# Antibody Fv substitutions against a dinitrogenase iron-molybdenum cofactor biosynthesis domain

The target is a bacterial protein containing a dinitrogenase iron-molybdenum cofactor biosynthesis domain.

Target sequence: MKIAITAETSQGLDSQVAQHFGHAPYFILVDIEDGAVTATRDIANPFAEAHQPGEIPEFIRQQNAEVMLSGGMGGRAIEFFTQAGIKTATGATGTVRESLEKYLGGTLVAAAPCAESVAHGHG

Starting Fv: VH: DVQLQESGPGLVKPSQSLSLTCSVTGYSIDKFQALNWIRQFPGNKLEWMGYILRSGKTYYNPSLKNRVSITRDTSKNQFFLKLNSVTAEDTARYYCTRTYENDQYWGQGTLVTVSA VL: DIVMTQSQKFMSTSVGDRVSITCKASQNVGLGLAWYQQKPGQSPKLLIYSATNRATGVPDRFTGSGSGTDFTLTINNMKSEDLADYFCQQNGPNYSTFGAGTKLELK

The site comprises the helix from Arg97 to Gly105, the following loop through Ala112, and neighbouring strand and loop residues, including Met1 and Asp34 to Val37. Binder residues carry H: (heavy) or L: (light), and target residues have no prefix. Numbering is sequential along each chain. Nothing has been assayed: all structures and effects on binding are model predictions.

Trial 1. H:L53H replaces a CDR-H2 leucine that rests against Glu101. Carrying it, the binder is predicted to be greatly impaired relative to the running best, here the starting design. No reliable pose emerges, so contacts cannot explain the loss, though a polar ring may be a poor substitute for leucine against the helix.

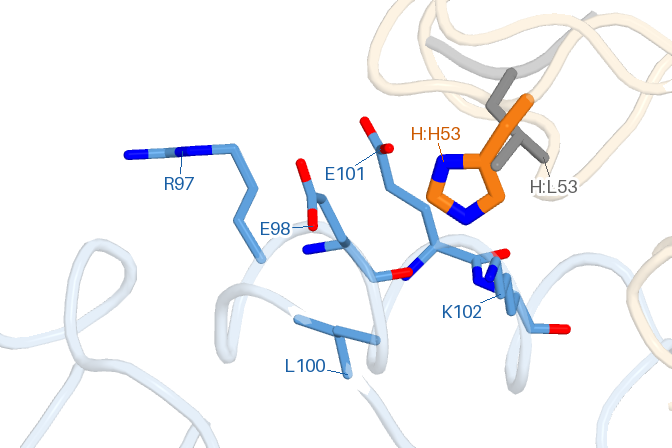
H:L53H laid onto the earlier pose near Arg97, Glu101 and Lys102, with the old side chain gray, the new one orange and target residues blue. These views use one predicted model apiece and draw its polar contacts as dashes; the text goes by what most predictions agree on, which may be fewer bonds.

Trial 2. H:F32Y adds a hydroxyl to a CDR-H1 ring that lies against Gly35, Val37, Leu100, Glu101 and Leu104. The residue also shares a backbone hydrogen bond with Gly35. Predicted target engagement improves, and the variant becomes the running best. Tyrosine keeps the same contacts, which leaves the gain unexplained.

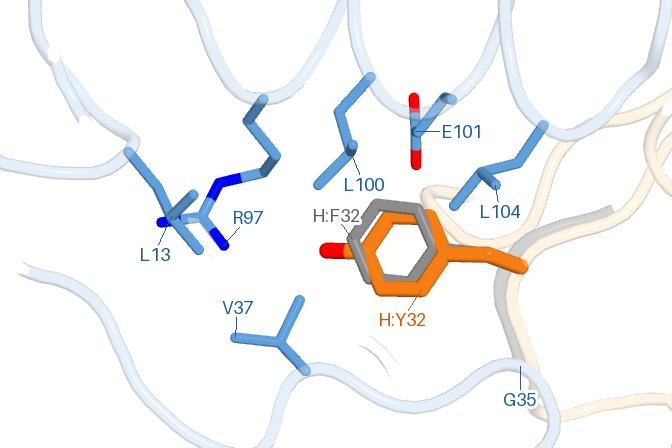
H:F32Y among Gly35, Val37, Leu100, Glu101 and Leu104.

Trial 3. H:T99V + L:G32S changes a CDR-H3 threonine touching Gly105 and a CDR-L1 glycine that grazes Val109. The pair leaves predicted affinity about as it is and is not kept. Both new residues retain the old contacts, and valine closely matches threonine in shape, so the interface probably changes little.

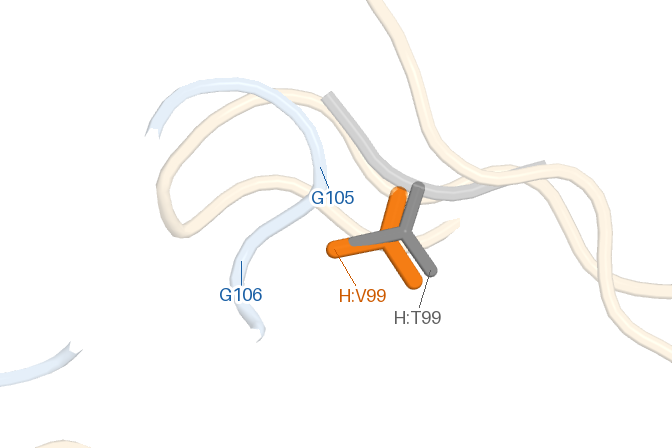
H:T99V beside Gly105 and Gly106.

Trial 4. H:R54L + H:T99V combines the same threonine substitution with replacement of a CDR-H2 arginine that only brushes Glu101. With both, modelled binding improves, giving a new running best. H:Leu54 still brushes Glu101, H:Val99 sits on Gly105, and H:Glu101 gains contact with Tyr103. The arginine lies near Arg97 in the starting design, so removing it may relieve charge repulsion, but neither substitution is tested alone.

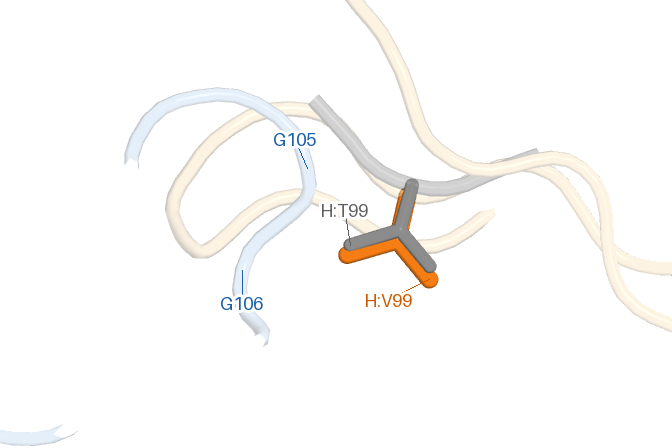
H:T99V, one of the two substitutions, with Gly105 and Gly106.

Trial 5. H:Y27F + H:L53I alters a CDR-H1 tyrosine in marginal contact with Asp34 and Gly35, along with the leucine on Glu101. Predicted engagement falls sharply, and the pair is dropped. The model finds no dependable pose. Given trial 1, position 53 is the likelier cause, perhaps because isoleucine branches closer to the backbone, but the two effects cannot be separated.

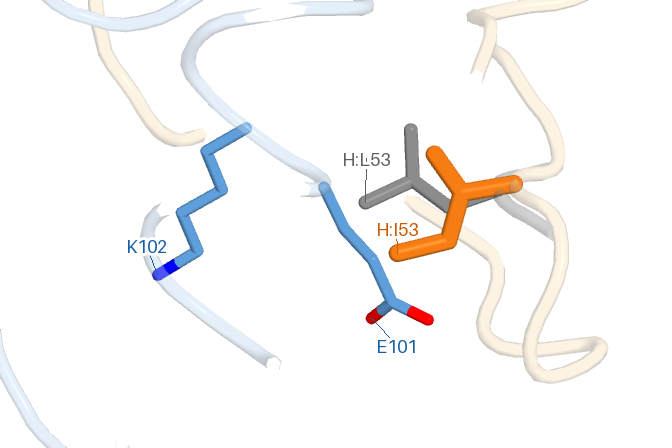
H:L53I near Glu101 and Lys102.

Trial 6. H:L53Y puts a large aromatic in place of the leucine on Glu101. It greatly weakens predicted affinity and is discarded. The tyrosine contacts Glu101 and Lys102 and hydrogen-bonds to Thr107, but the pose shifts. H:Tyr51 loses its own bond to Thr107, and H:Glu101 leaves Tyr103. The position seems to need leucine's particular shape, with new local contacts failing to repay the disruption.

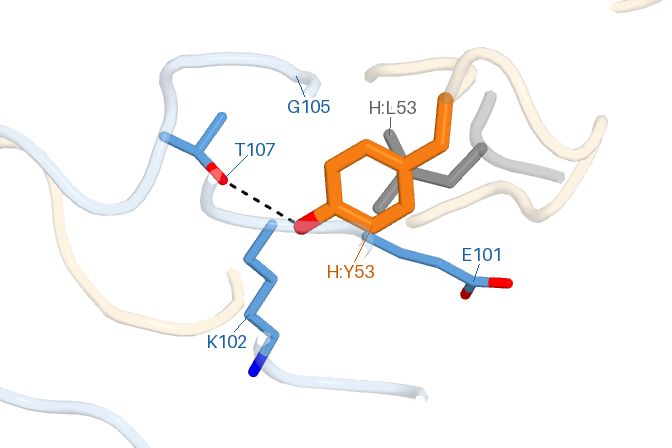
H:L53Y with Glu101, Lys102, Gly105 and Thr107.

Trial 7. H:Y100H replaces a CDR-H3 tyrosine lying against Gly35 and Leu104. Carrying it, the binder is expected to bind far less well, so the tyrosine stays. Histidine touches Leu104 but no longer Gly35, and H:Glu101 loses contact with Tyr103. The smaller, more polar ring probably covers this largely nonpolar patch poorly.

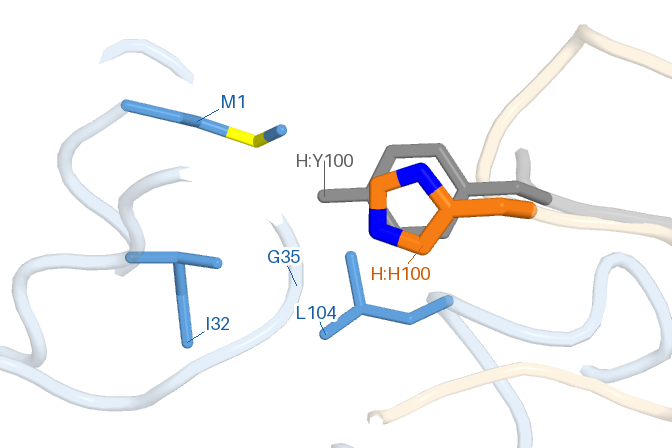
H:Y100H near Met1, Ile32, Gly35 and Leu104.

Trial 8. H:N102S + L:P93L changes a CDR-H3 asparagine that skims Lys87 and a CDR-L3 proline resting on Lys102. Computed engagement is comparable to the running best, and neither is retained. The serine still skims Lys87, while the leucine leaves Lys102 and just reaches Thr107. H:Glu101 gains a salt bridge to Lys87 but loses its packing on Leu104, so gains and losses may cancel.

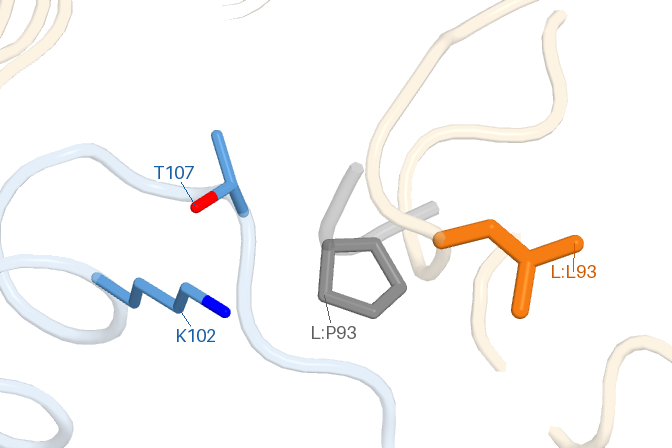
L:P93L near Lys102 and Thr107.

Trial 9. H:E101L replaces a CDR-H3 glutamate that touches Met1, Tyr103 and Leu104, with a hydrogen bond to Tyr103 and a backbone bond to Leu104. It improves predicted affinity and is carried forward. Leucine gives up the Tyr103 hydrogen bond but keeps the backbone bond and all three packing partners. These hydrophobic neighbours likely suit it better than a carboxylate, which is costly to shield from water.

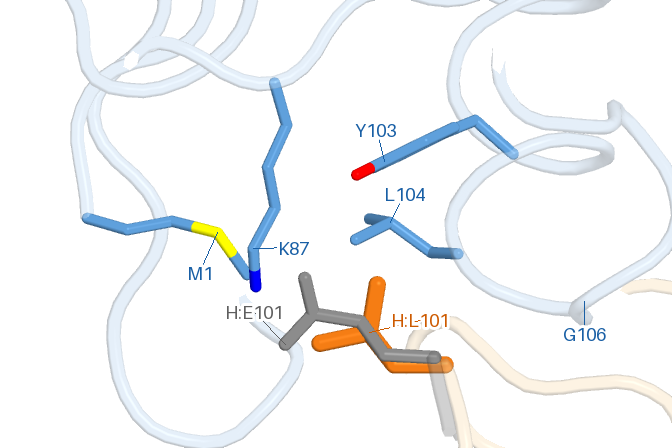
H:E101L with Met1, Lys87, Tyr103 and Leu104.

Trial 10. L:L31V shortens a CDR-L1 leucine that touches Ala112. With it, the binder is essentially unchanged in modelled binding, and the running best stands. Valine contacts Ala110 instead, apparently trading one small nonpolar contact for an equivalent one.

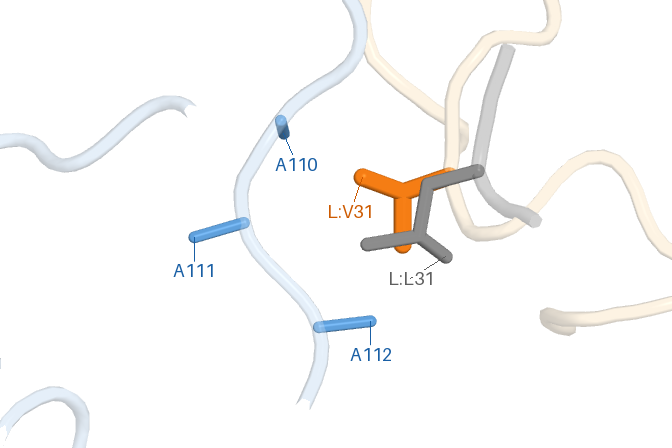
L:L31V beside Ala110, Ala111 and Ala112.

Trial 11. L:G32S, now on its own, adds a side chain to the glycine grazing Val109. Predicted engagement stays level, and the substitution is not adopted. Serine meets Val109 more fully, and H:Tyr100 gains a hydrogen bond to the Gly35 backbone. Neither addition appears to count for much.

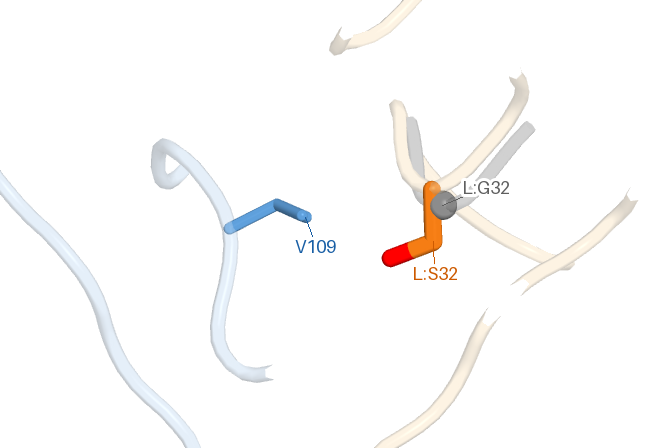
L:G32S next to Val109.

Trial 12. L:P93Q exchanges the proline on Lys102 for a flexible polar residue. Expected affinity remains about the same, and the proline is kept. Glutamine makes no lasting target contact, and L:Asn91 loses its hydrogen bond to the Gly106 backbone. Together with trial 8, this suggests that the proline's contact contributes little.

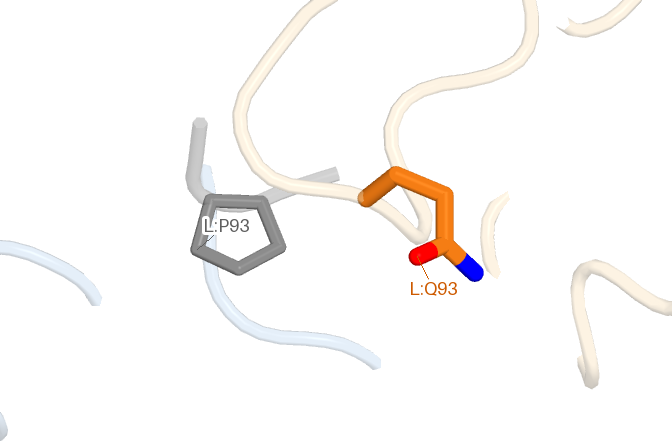
L:P93Q with the old binder laid onto the new pose, and no target residue close enough to draw.

Trial 13. H:Y100F removes the hydroxyl from the ring against Gly35 and Leu104. Carrying it, the binder is predicted to match the running best, which stays in place. Phenylalanine holds both contacts, although H:Val99 slips off Gly105. Set beside the histidine result, this implies that the six-membered ring matters and the hydroxyl is dispensable.

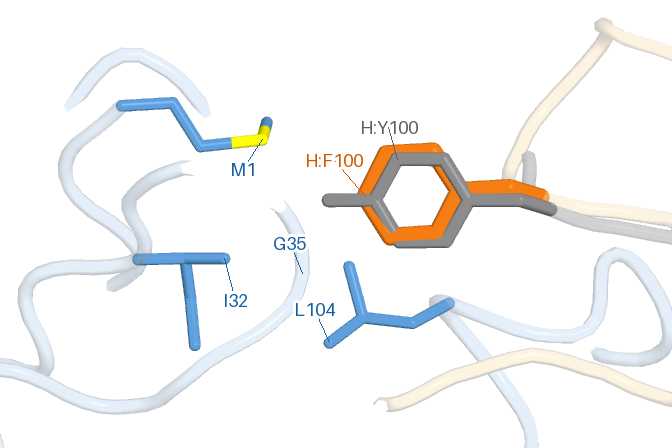
H:Y100F near Met1, Ile32, Gly35 and Leu104.

Trial 14. H:A34F enlarges a CDR-H1 alanine that sits against Gly105. Modelled engagement drops steeply, and the variant is set aside. There is no trustworthy pose to inspect. Glycine lets the binder approach the end of the helix closely, so a phenyl ring probably has no room.

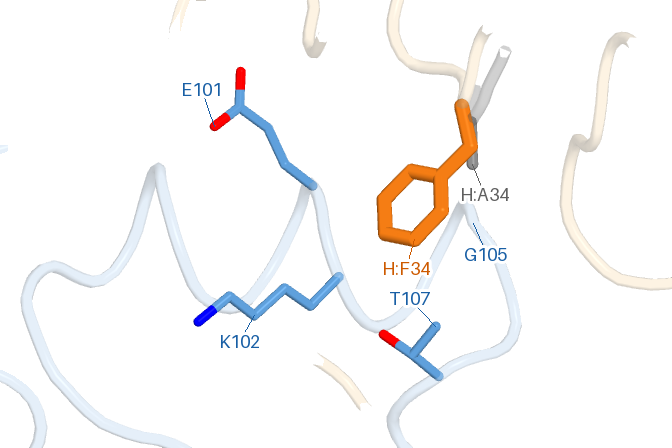
H:A34F near Glu101, Lys102, Gly105 and Thr107.

Trial 15. H:Y32S removes the ring that spans Gly35, Val37, Leu100, Glu101 and Leu104. It weakens predicted affinity and is not kept. Serine retains the backbone bond to Gly35, adds another hydrogen bond there and still touches Leu104, but loses Val37, Leu100 and Glu101. Elsewhere, H:Lys57 packs against Glu98, H:Tyr59 bonds to Glu98, and H:Tyr100 bonds to the Gly35 backbone. These additions seem unable to replace the aromatic packing.

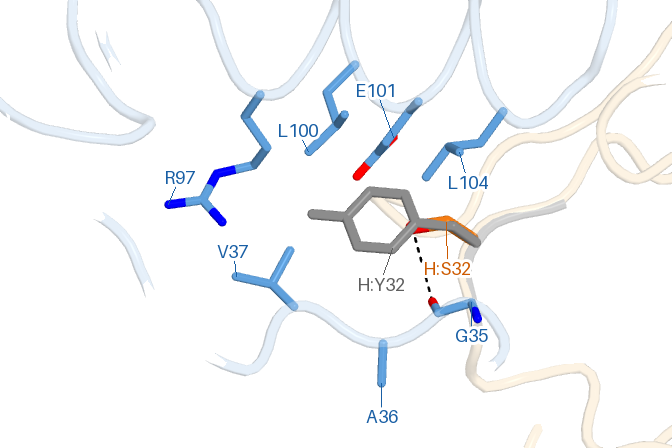
H:Y32S among Gly35, Val37, Leu100, Glu101 and Leu104.

The best design overall is that of trial 9, carrying H:F32Y + H:R54L + H:T99V + H:E101L. It is predicted to bind far better than the start, with a confidently modelled interface.

Final Fv: VH: DVQLQESGPGLVKPSQSLSLTCSVTGYSIDKYQALNWIRQFPGNKLEWMGYILLSGKTYYNPSLKNRVSITRDTSKNQFFLKLNSVTAEDTARYYCTRVYLNDQYWGQGTLVTVSA VL: DIVMTQSQKFMSTSVGDRVSITCKASQNVGLGLAWYQQKPGQSPKLLIYSATNRATGVPDRFTGSGSGTDFTLTINNMKSEDLADYFCQQNGPNYSTFGAGTKLELK

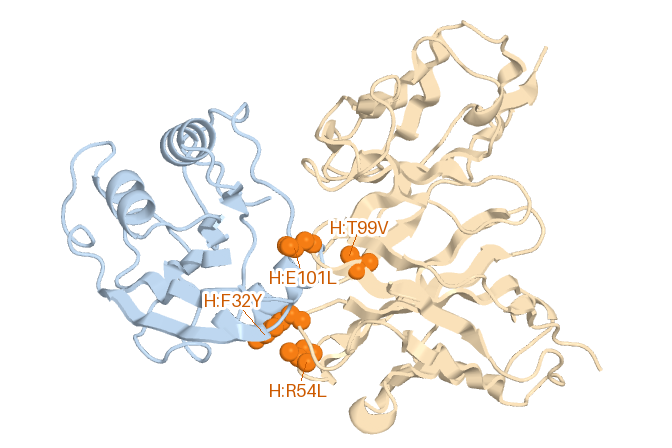
The final complex, with the target pale blue, the binder pale orange and side chains that differ from the start as orange spheres.

The predictions favor a heavy chain that covers the nonpolar surface around Leu104. Position H:32 needs an aromatic, preferably tyrosine, reaching Val37 and Leu100. H:100 takes tyrosine or phenylalanine against Gly35 and Leu104, and H:101 prefers leucine to glutamate against Met1 and Tyr103. Leucine at H:53 and alanine at H:34 appear to provide a close fit to the helix. Leucine at H:54 and valine at H:99 are favored as a pair.

Polar contacts surround this core: H:Lys31 with Asp34, H:Tyr51 with Thr107, H:Ser55 with Glu101, H:Lys57 with Glu98, and H:Tyr59 with Lys102. These binder residues are never substituted, so their importance is unknown. L:31, L:32 and L:93 tolerate the changes tried, without predicted gain.

The predictions argue against bulk at H:34, replacing leucine at H:53, histidine at H:100, and giving up the ring at H:32 for extra hydrogen bonds.